The starting design is a 74-residue minibinder that lays three strands and a long loop against its target, a DUF2442 domain-containing protein from Bacillota. All structures and binding outcomes described here are computational predictions, and none comes from an experiment.

Target sequence: MESNLIPDKVKEYFIKGPRKIKNIIPNDDYTLTIVFDNEEIRLYDMSNSLFGVFEVLKDIDRFKQVFIDESGNIAWDIDKNVDSTIVWNNRIDICRDSAYMDSVQKTPGV

Starting design: MLYFRARADGVEGLLFRDENDNLQFVLDSGRAARLLRERDDSVTFEDDGREITIRPKDLISNRKQAPALGLRLN

Predicted starting complex, target first:
């Protein structure tokens, strides 16, 4: 019986409760420093993920224009003059759950 | 593993295919909904007697990658 079909990290995430993103700071090495609603600071590393839908983010200036979208997710707009709420394919986004589950706790810069 | 946040039929949660290619929907409550049916343009789950049907338009994150779930973009 498949009583354990949900991956452990997903189970653990929901035991803690889904997180909300408070702030995103893009770094020059294609990582994001993310502050969550519980004050955790985590590092989300995209340096090995810049292919497919994310390929346009190889341009560091584009990568650094990251924002928190209206649904609370990590987001970029491909063309800043296009309304992504109307033209949905103008948005590149990563859900806030991935931001937490696929990040690592950031050691404070001592 | 590729995660999609979805909101449909009054609920919100996390949609993904697991390592065994099984489609999963975990509500924000932490409950896993039961898969009822897969169609090429939608997927339907059941939770506590309620049906929840998710279409590409119901993905509030990562919609461009919906084909990885087996959902056809329109």
């Amino acid at each position: 019986m498949e009583s354990n079909l949900i991956p452990d990290k997903v189970k653990e995430y929901f035991i803690k409760g889904p997180r909300k993103i408070k702030n995103i700071i893009p770094n020059d090495d294609y990582t994001l420093t993310i502050v969550f609603d519980n004050e955790e600071i985590r590092l989300y590393d995209m340096s090995n993920s810049l292919f497919g839908v994310f390929e346009v983010l190889k341009d560091i200036d584009r990568f650094k224009q990251v924002f928190i979208d209206e649904s609370g997710n990590i987001a970029w707009d491909i063309d800043k003059n296009v309304d992504s709420t109307i033209v949905w394919n103008n948005r590149i986004d990563i859900c806030r759950d991935s931001a937490y589950m696929d990040s690592v706790q950031k050691t404070p810069g001592v | 593993m590729l995660y999609f946040r979805a909101r449909a039929d009054g609920v919100e949660g996390l949609l993904f295919r697991d390592e065994n290619d099984n489609l999963q929907f975990v509500l924000d409550s932490g409950r896993a909904a039961r898969l009822l049916r897969e169609r090429d343009d939608s997927v339907t789950f059941e939770d506590d007697g309620r049906e929840i049907t998710i279409r590409p338009k119901d993905l509030i994150s990562n919609r461009k990658q919906a084909p990885a779930l087996g959902l056809r973009l329109n």

The binder's strand residues L14, F16, Q24 and V26 cover a hydrophobic patch formed by target I6, P7, V10 and F14. Nearby, binder R5 and E12 form salt bridges with target D97 and R96, respectively. The binder loop from I60 to Q65 hydrogen-bonds to target N73, D93 and N89 and reaches V53 and W88.

## Variant 1: Q24W

Binder Q24, on the third strand, rests against target I6. With tryptophan in its place, predicted affinity rises, and the variant becomes the running best. W24 keeps I6 and extends to target L5 and P7, although binder V26 loses its own contact with I6. The broad indole ring probably covers this nonpolar surface better than glutamine can.

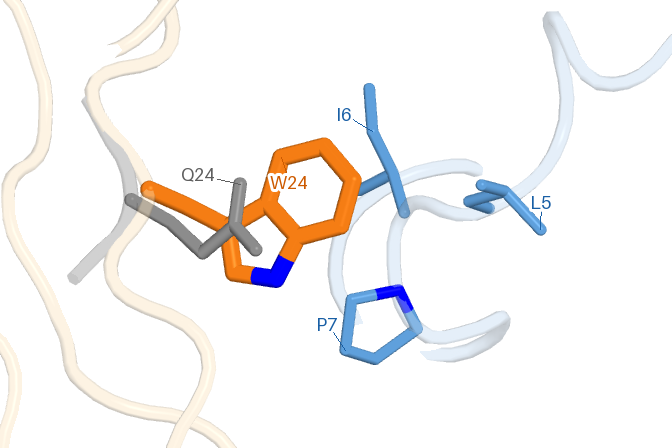
Q24W beside target L5, I6 and P7, with the old side chain in gray, the new one in orange and target residues in blue. Each close-up shows one of several predicted models, with close polar atoms joined by dashes; the discussion ignores those that don't recur across predictions.

## Variant 2: D9K/L27P/I60T

Binder D9 has no stable partner on the target, L27 grazes target F14, and I60 hydrogen-bonds through its backbone to target N73. The triple mutant ranks higher, and all three mutations are carried forward. The new residues engage the target much as the old ones do. Elsewhere, binder R5 gains target C95, while W24 loses target P7 and A32 loses target I6. These shifts do not explain the gain or single out a mutation.

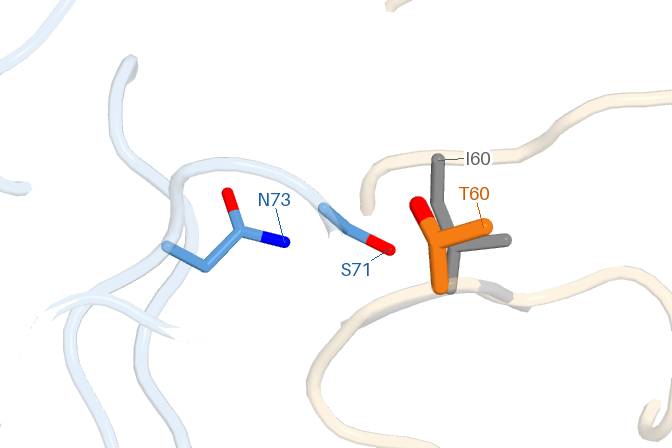
Binder I60T with target S71 and N73.

## Variant 3: L14Y/R63W

On the binder's second strand, L14 lies against target F14 and D97, while R63 in the long loop leans on target W88. Placing aromatic residues at both sites is predicted to be very harmful. No reliable binding arrangement emerges, so the new contacts are unknown. Tyrosine may be too large or polar for the leucine's site, but its effect cannot be separated from that of R63W.

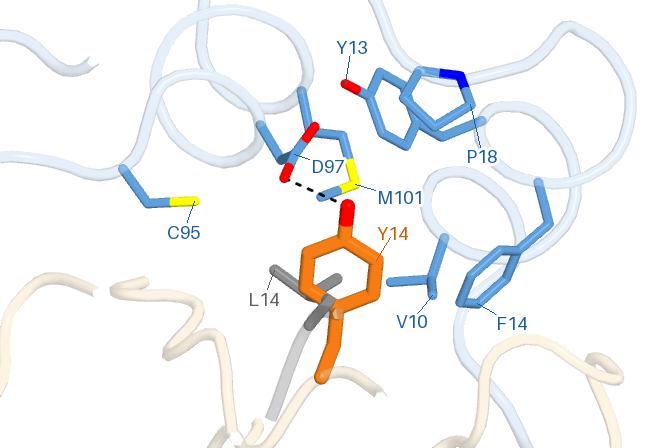
Binder L14Y among target residues including V10, F14, D97 and M101.

## Variant 4: N62Y/K64H

The backbone of binder N62 hydrogen-bonds to target D93. Binder K64 lies along target V53, W88 and N89 and bonds to the N89 backbone. Mutating both lowers predicted affinity sharply. Y62 keeps its backbone bond and adds contact with target F54 and I94, whereas H64 retains V53 and W88 but loses N89. Histidine's shorter reach is a plausible cause, although the tyrosine may also contribute.

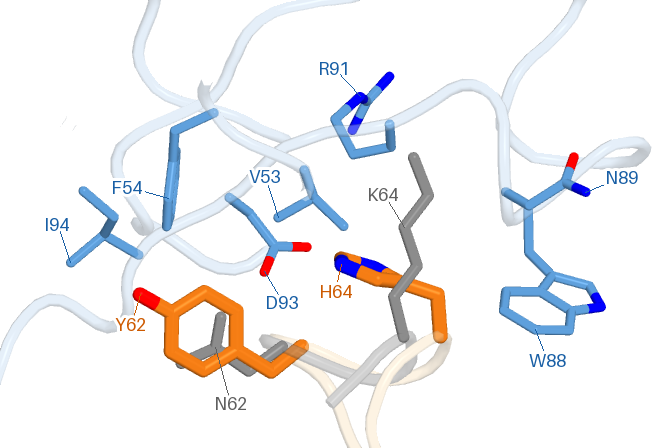
Binder N62Y and K64H with target residues including V53, F54, W88, N89 and D93.

## Variant 5: R5Y/V26Y/N62K

Binder R5, on the first strand, touches target C95 and R96 and pairs with D97. Binder V26 meets target F14, and N62 bonds to target D93. This variant ranks far below the running best and cannot be placed on the target with confidence. Removal of the salt bridge or crowding by a tyrosine could be responsible, but there are no contacts against which to check either idea.

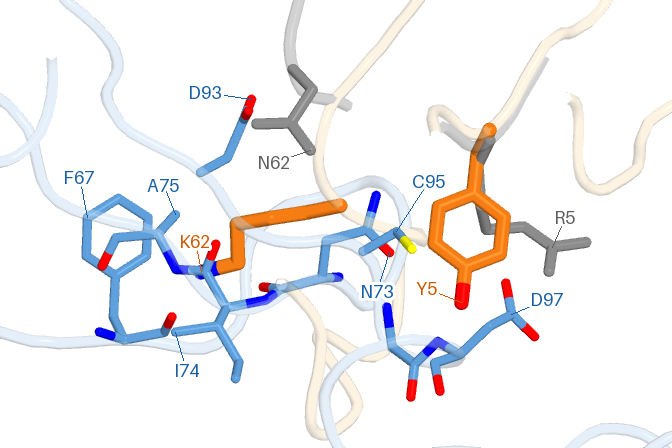
Binder R5Y and N62K, overlaid on the earlier design's pose, near target N73, D93, C95, R96 and D97.

## Variant 6: E12Y/D28V/S61P

In the running best, binder E12 pairs with target R96, D28 touches target P18, and S61 touches target C95. Predicted affinity is much lower once all three are replaced. Y12 finds no lasting partner, and V28 only brushes target F14. P61 contacts target D93, I94 and C95, but neighbouring binder T60 loses its backbone bond to N73. The missing salt bridge and a loop constrained by proline are both likely costs.

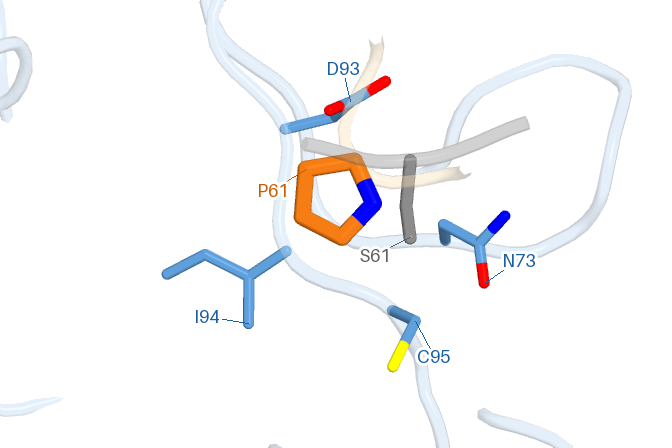
Binder S61P with target N73, D93, I94 and C95.

## Variant 7: V26I/A68E

Binder V26 contacts target F14, while A68 sits in a loop with no persistent target contact. Together the mutations are predicted to be helpful, and both join the running best. I26 spans target I6 and F14, and E68 remains unengaged. Binder S61 also gains target N73, and N62 gains hydrogen bonds to the backbones of target D93 and C95. Isoleucine's extra methyl group plausibly fills out the hydrophobic patch, though an indirect effect of A68E cannot be excluded.

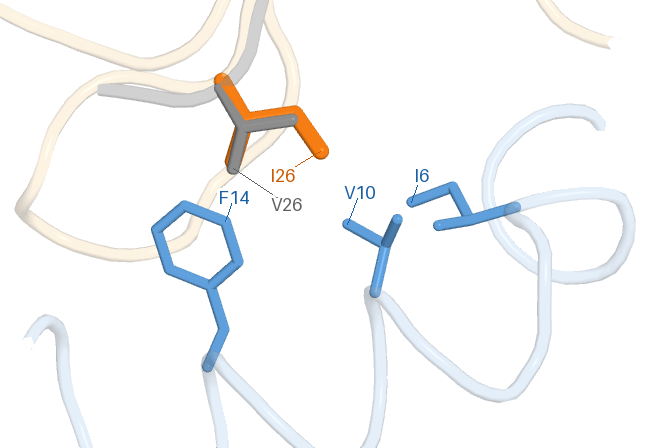
Binder V26I beside target I6, V10 and F14.

## Variant 8: Y3R/E12S/K64L

Binder Y3, near the N terminus, nestles against target V10, S98 and M101. It is mutated along with E12, the partner of target R96, and K64, which bonds to target N89. Predicted affinity falls steeply. R3 forms a salt bridge with target D102 and a hydrogen bond with S98, but leaves V10 and approaches the positively charged target K9. S12 loses R96, and L64 loses target V53 and the N89 hydrogen bond. The new polar interactions apparently cannot offset these losses.

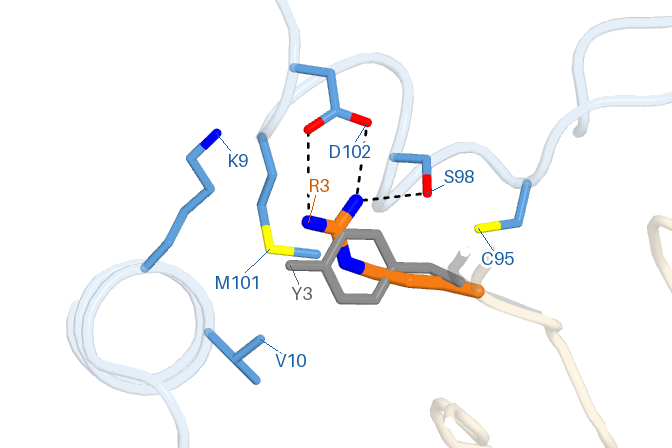
Binder Y3R among target residues including K9, V10, S98, M101 and D102.

## Variant 9: L14K

Binder L14, seated against target F14 and D97, now changes alone. Lysine is predicted to be severely harmful, and the modelled complex has no dependable arrangement. Although D97 offers an opposite charge, the surroundings are largely hydrophobic, and burying a charged amine there is probably costly. Together with variant 3, this suggests a site suited to a nonpolar side chain of moderate size.

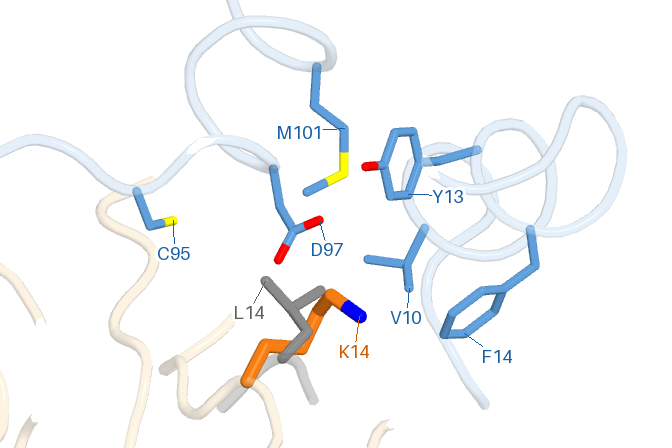
Binder L14K with target residues including V10, Y13, F14 and D97.

## Variant 10: M1K/Y3L

At the binder's N terminus, M1 touches target P7, and Y3 touches target V10, S98 and M101. The double mutant ranks much lower. K1 makes no sustained contact, and L3 keeps S98 and M101 but no longer reaches V10. Both mutations uncover part of the hydrophobic patch, so either could account for the decline.

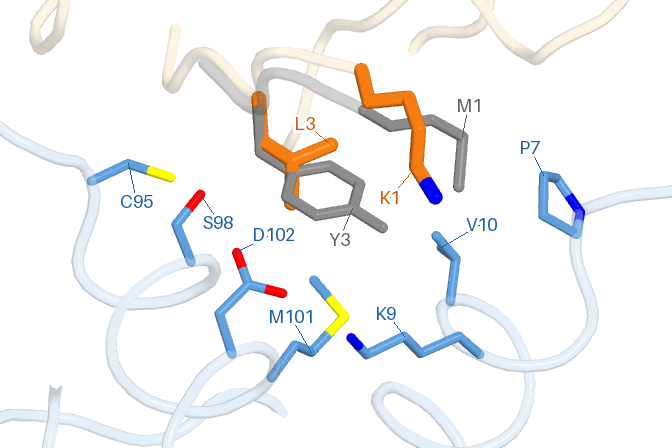
Binder M1K and Y3L near target P7, V10, S98 and M101.

## Variant 11: R5D

Binder R5 pairs with target D97 but also sits close to the like charge of target R96. Reversing its charge produces a large fall in predicted affinity. D5 forms a salt bridge with R96 and a hydrogen bond with target N73, yet now faces the negative D97. Binder N62 also loses its bonds to the backbones of target D93 and C95. Pairing with D97 appears to be the more valuable role, perhaps because binder E12 already serves R96.

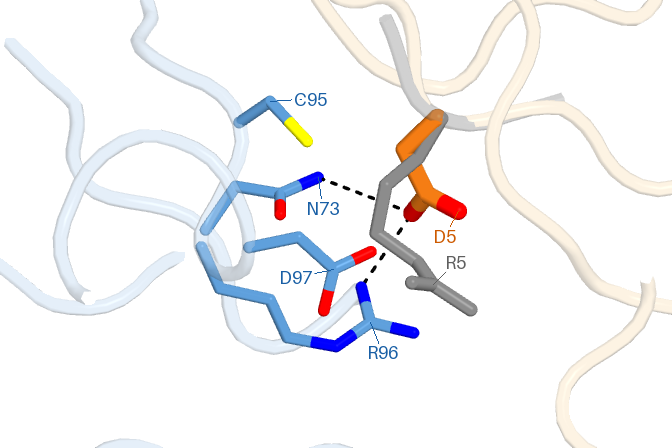
Binder R5D with target N73, C95, R96 and D97.

## Variant 12: L2R/L59F

Neither L2 nor L59, both in binder loops, contacts the target consistently. Predicted affinity is higher with the two replaced, making this the running best. R2 only skims target F54, and F59 has no regular partner. Binder M1, S61 and Q65 lose contact with target P7, N73 and F54, respectively. The contacts leave this improvement unexplained.

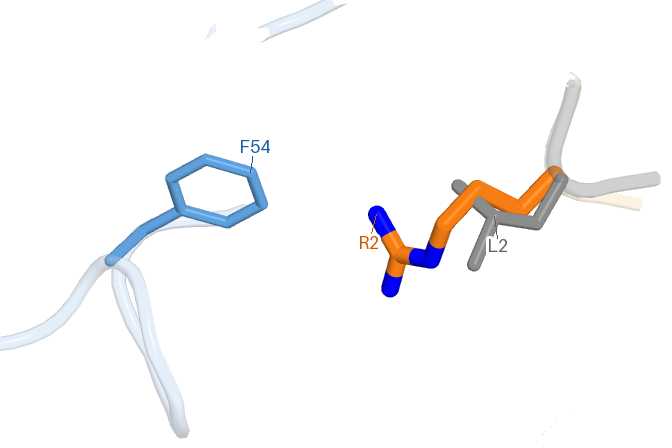
Binder L2R beside target F54.

## Variant 13: R5Q/I26L/A32G

Binder R5 holds the salt bridge to target D97, I26 covers target I6 and F14, and A32 lightly touches I6. The combination ranks lower and is not retained. Q5 hydrogen-bonds to target R96 and D97, L26 keeps the isoleucine's partners, and G32 slips out of contact. Binder D28 exchanges target P18 for a salt bridge with R96. Neutral hydrogen bonds may partly replace the charged pair with D97, which would fit a smaller decline than that of R5D.

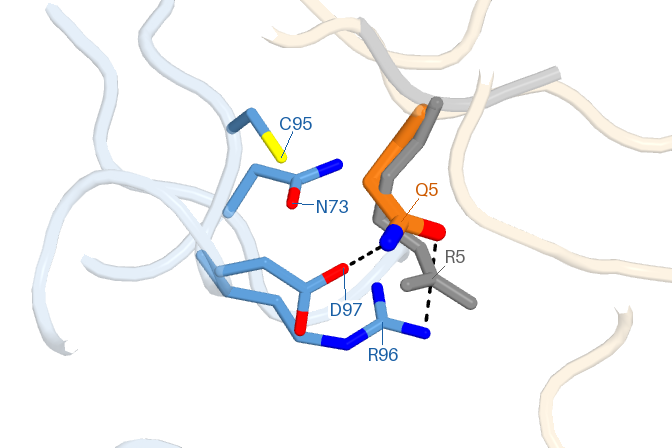
Binder R5Q near target N73, C95, R96 and D97.

## Variant 14: R2E/Y3F/R5L

Binder R2 has only a glancing contact with target F54, whereas Y3 lies on target V10, S98 and M101, and R5 on target C95, R96 and D97. With all three mutated, predicted affinity falls far. E2 is disengaged, F3 preserves the tyrosine's contacts, and L5 keeps C95 and R96 but loses D97. The broken salt bridge is again the likeliest cause, although R2E and the missing tyrosine hydroxyl may matter too.

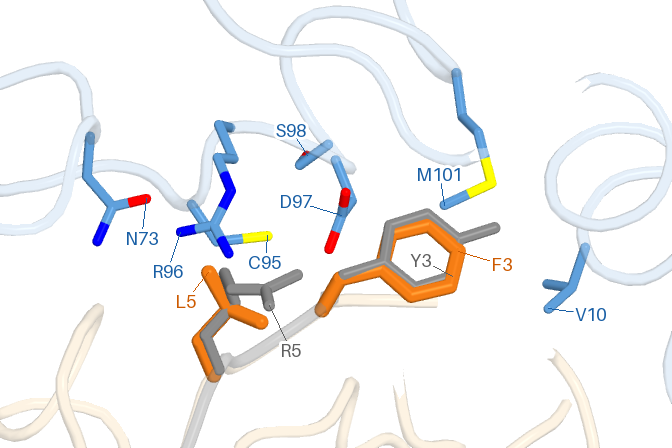
Binder Y3F and R5L among target residues including V10, R96, D97, S98 and M101.

## Variant 15: F16M/R63Y

Binder F16, on the second strand, covers target P7 and V10, and R63 lies against target W88. The pair of mutations is predicted to be strongly harmful. M16 and Y63 keep the same partners, but binder R5 fits less closely against target C95 and D97, and N62 loses its bond to the C95 backbone. A subtle shift in how the binder sits may be involved, since contacts at the mutated sites offer no explanation.

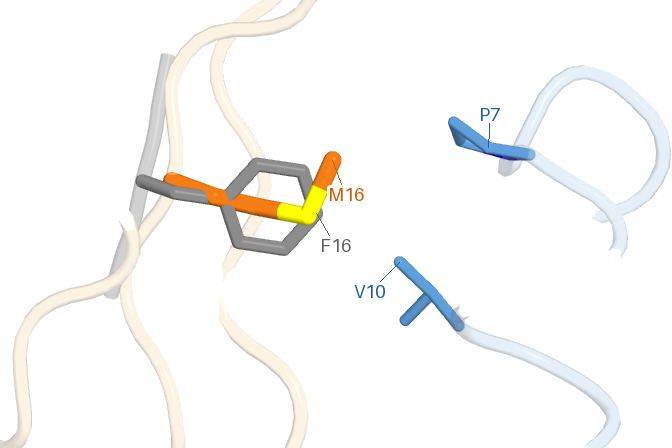
Binder F16M beside target P7 and V10.

## Variant 16: K64P

Binder K64 runs past target V53 and W88 to hydrogen-bond with the N89 backbone. Proline at this position alone gives much lower predicted affinity. P64 touches only N89, without the hydrogen bond. Binder N62 also loses its bond to target C95, and L73 leaves W88. Proline lacks lysine's reach and hydrogen-bond donors and may distort the loop. Histidine and leucine lose the same N89 bond, which supports its importance.

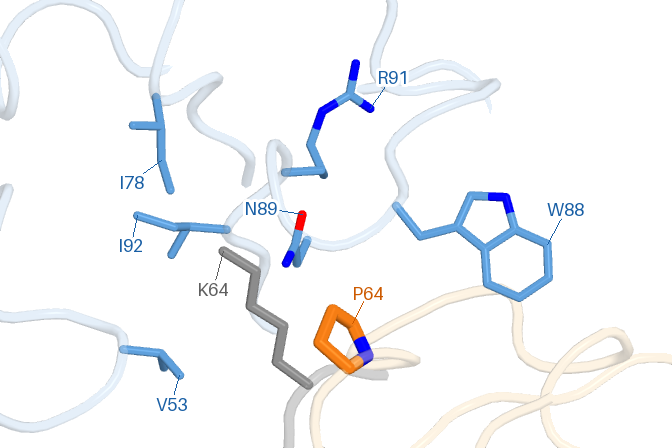
Binder K64P with target residues including V53, W88 and N89.

## The final design and the target's preferences

The best design overall is variant 12, which carries L2R/D9K/Q24W/V26I/L27P/L59F/I60T/A68E. It ranks far higher than the starting design, and its interface is predicted with confidence.

Final design: MRYFRARAKGVEGLLFRDENDNLWFIPDSGRAARLLRERDDSVTFEDDGREITIRPKDFTSNRKQAPELGLRLN

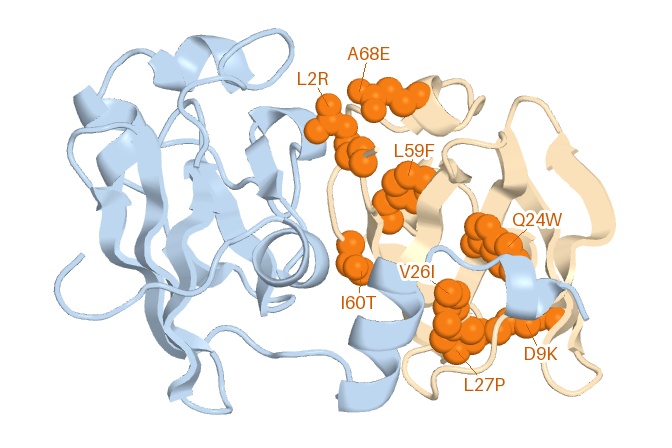
The whole final complex, with the target in pale blue, the binder in pale orange and side chains that differ from the start as orange spheres.

The predictions favor nonpolar cover for target L5, I6, P7, V10 and F14. On the binder, this means tryptophan at position 24, the only gain traced to a single mutation, and leucine at 14, where a positive charge should be avoided. Isoleucine at 26 and the aromatic Y3 and F16 also appear suitable, although that evidence comes from combined mutations.

At target D97 and R96, the predictions favor complementary charges, with arginine at binder position 5 and, less certainly, glutamate at 12. Every variant that replaces R5 ranks lower, even when new hydrogen bonds or salt bridges appear.

In the long loop, the favored designs keep the backbone bonds from binder T60 and N62 to target N73 and D93, R63 against target W88, and a long hydrogen-bond donor, lysine, at position 64. The predictions argue against proline at 64 and, more tentatively, against proline at 61 or aromatic side chains at 62 to 64.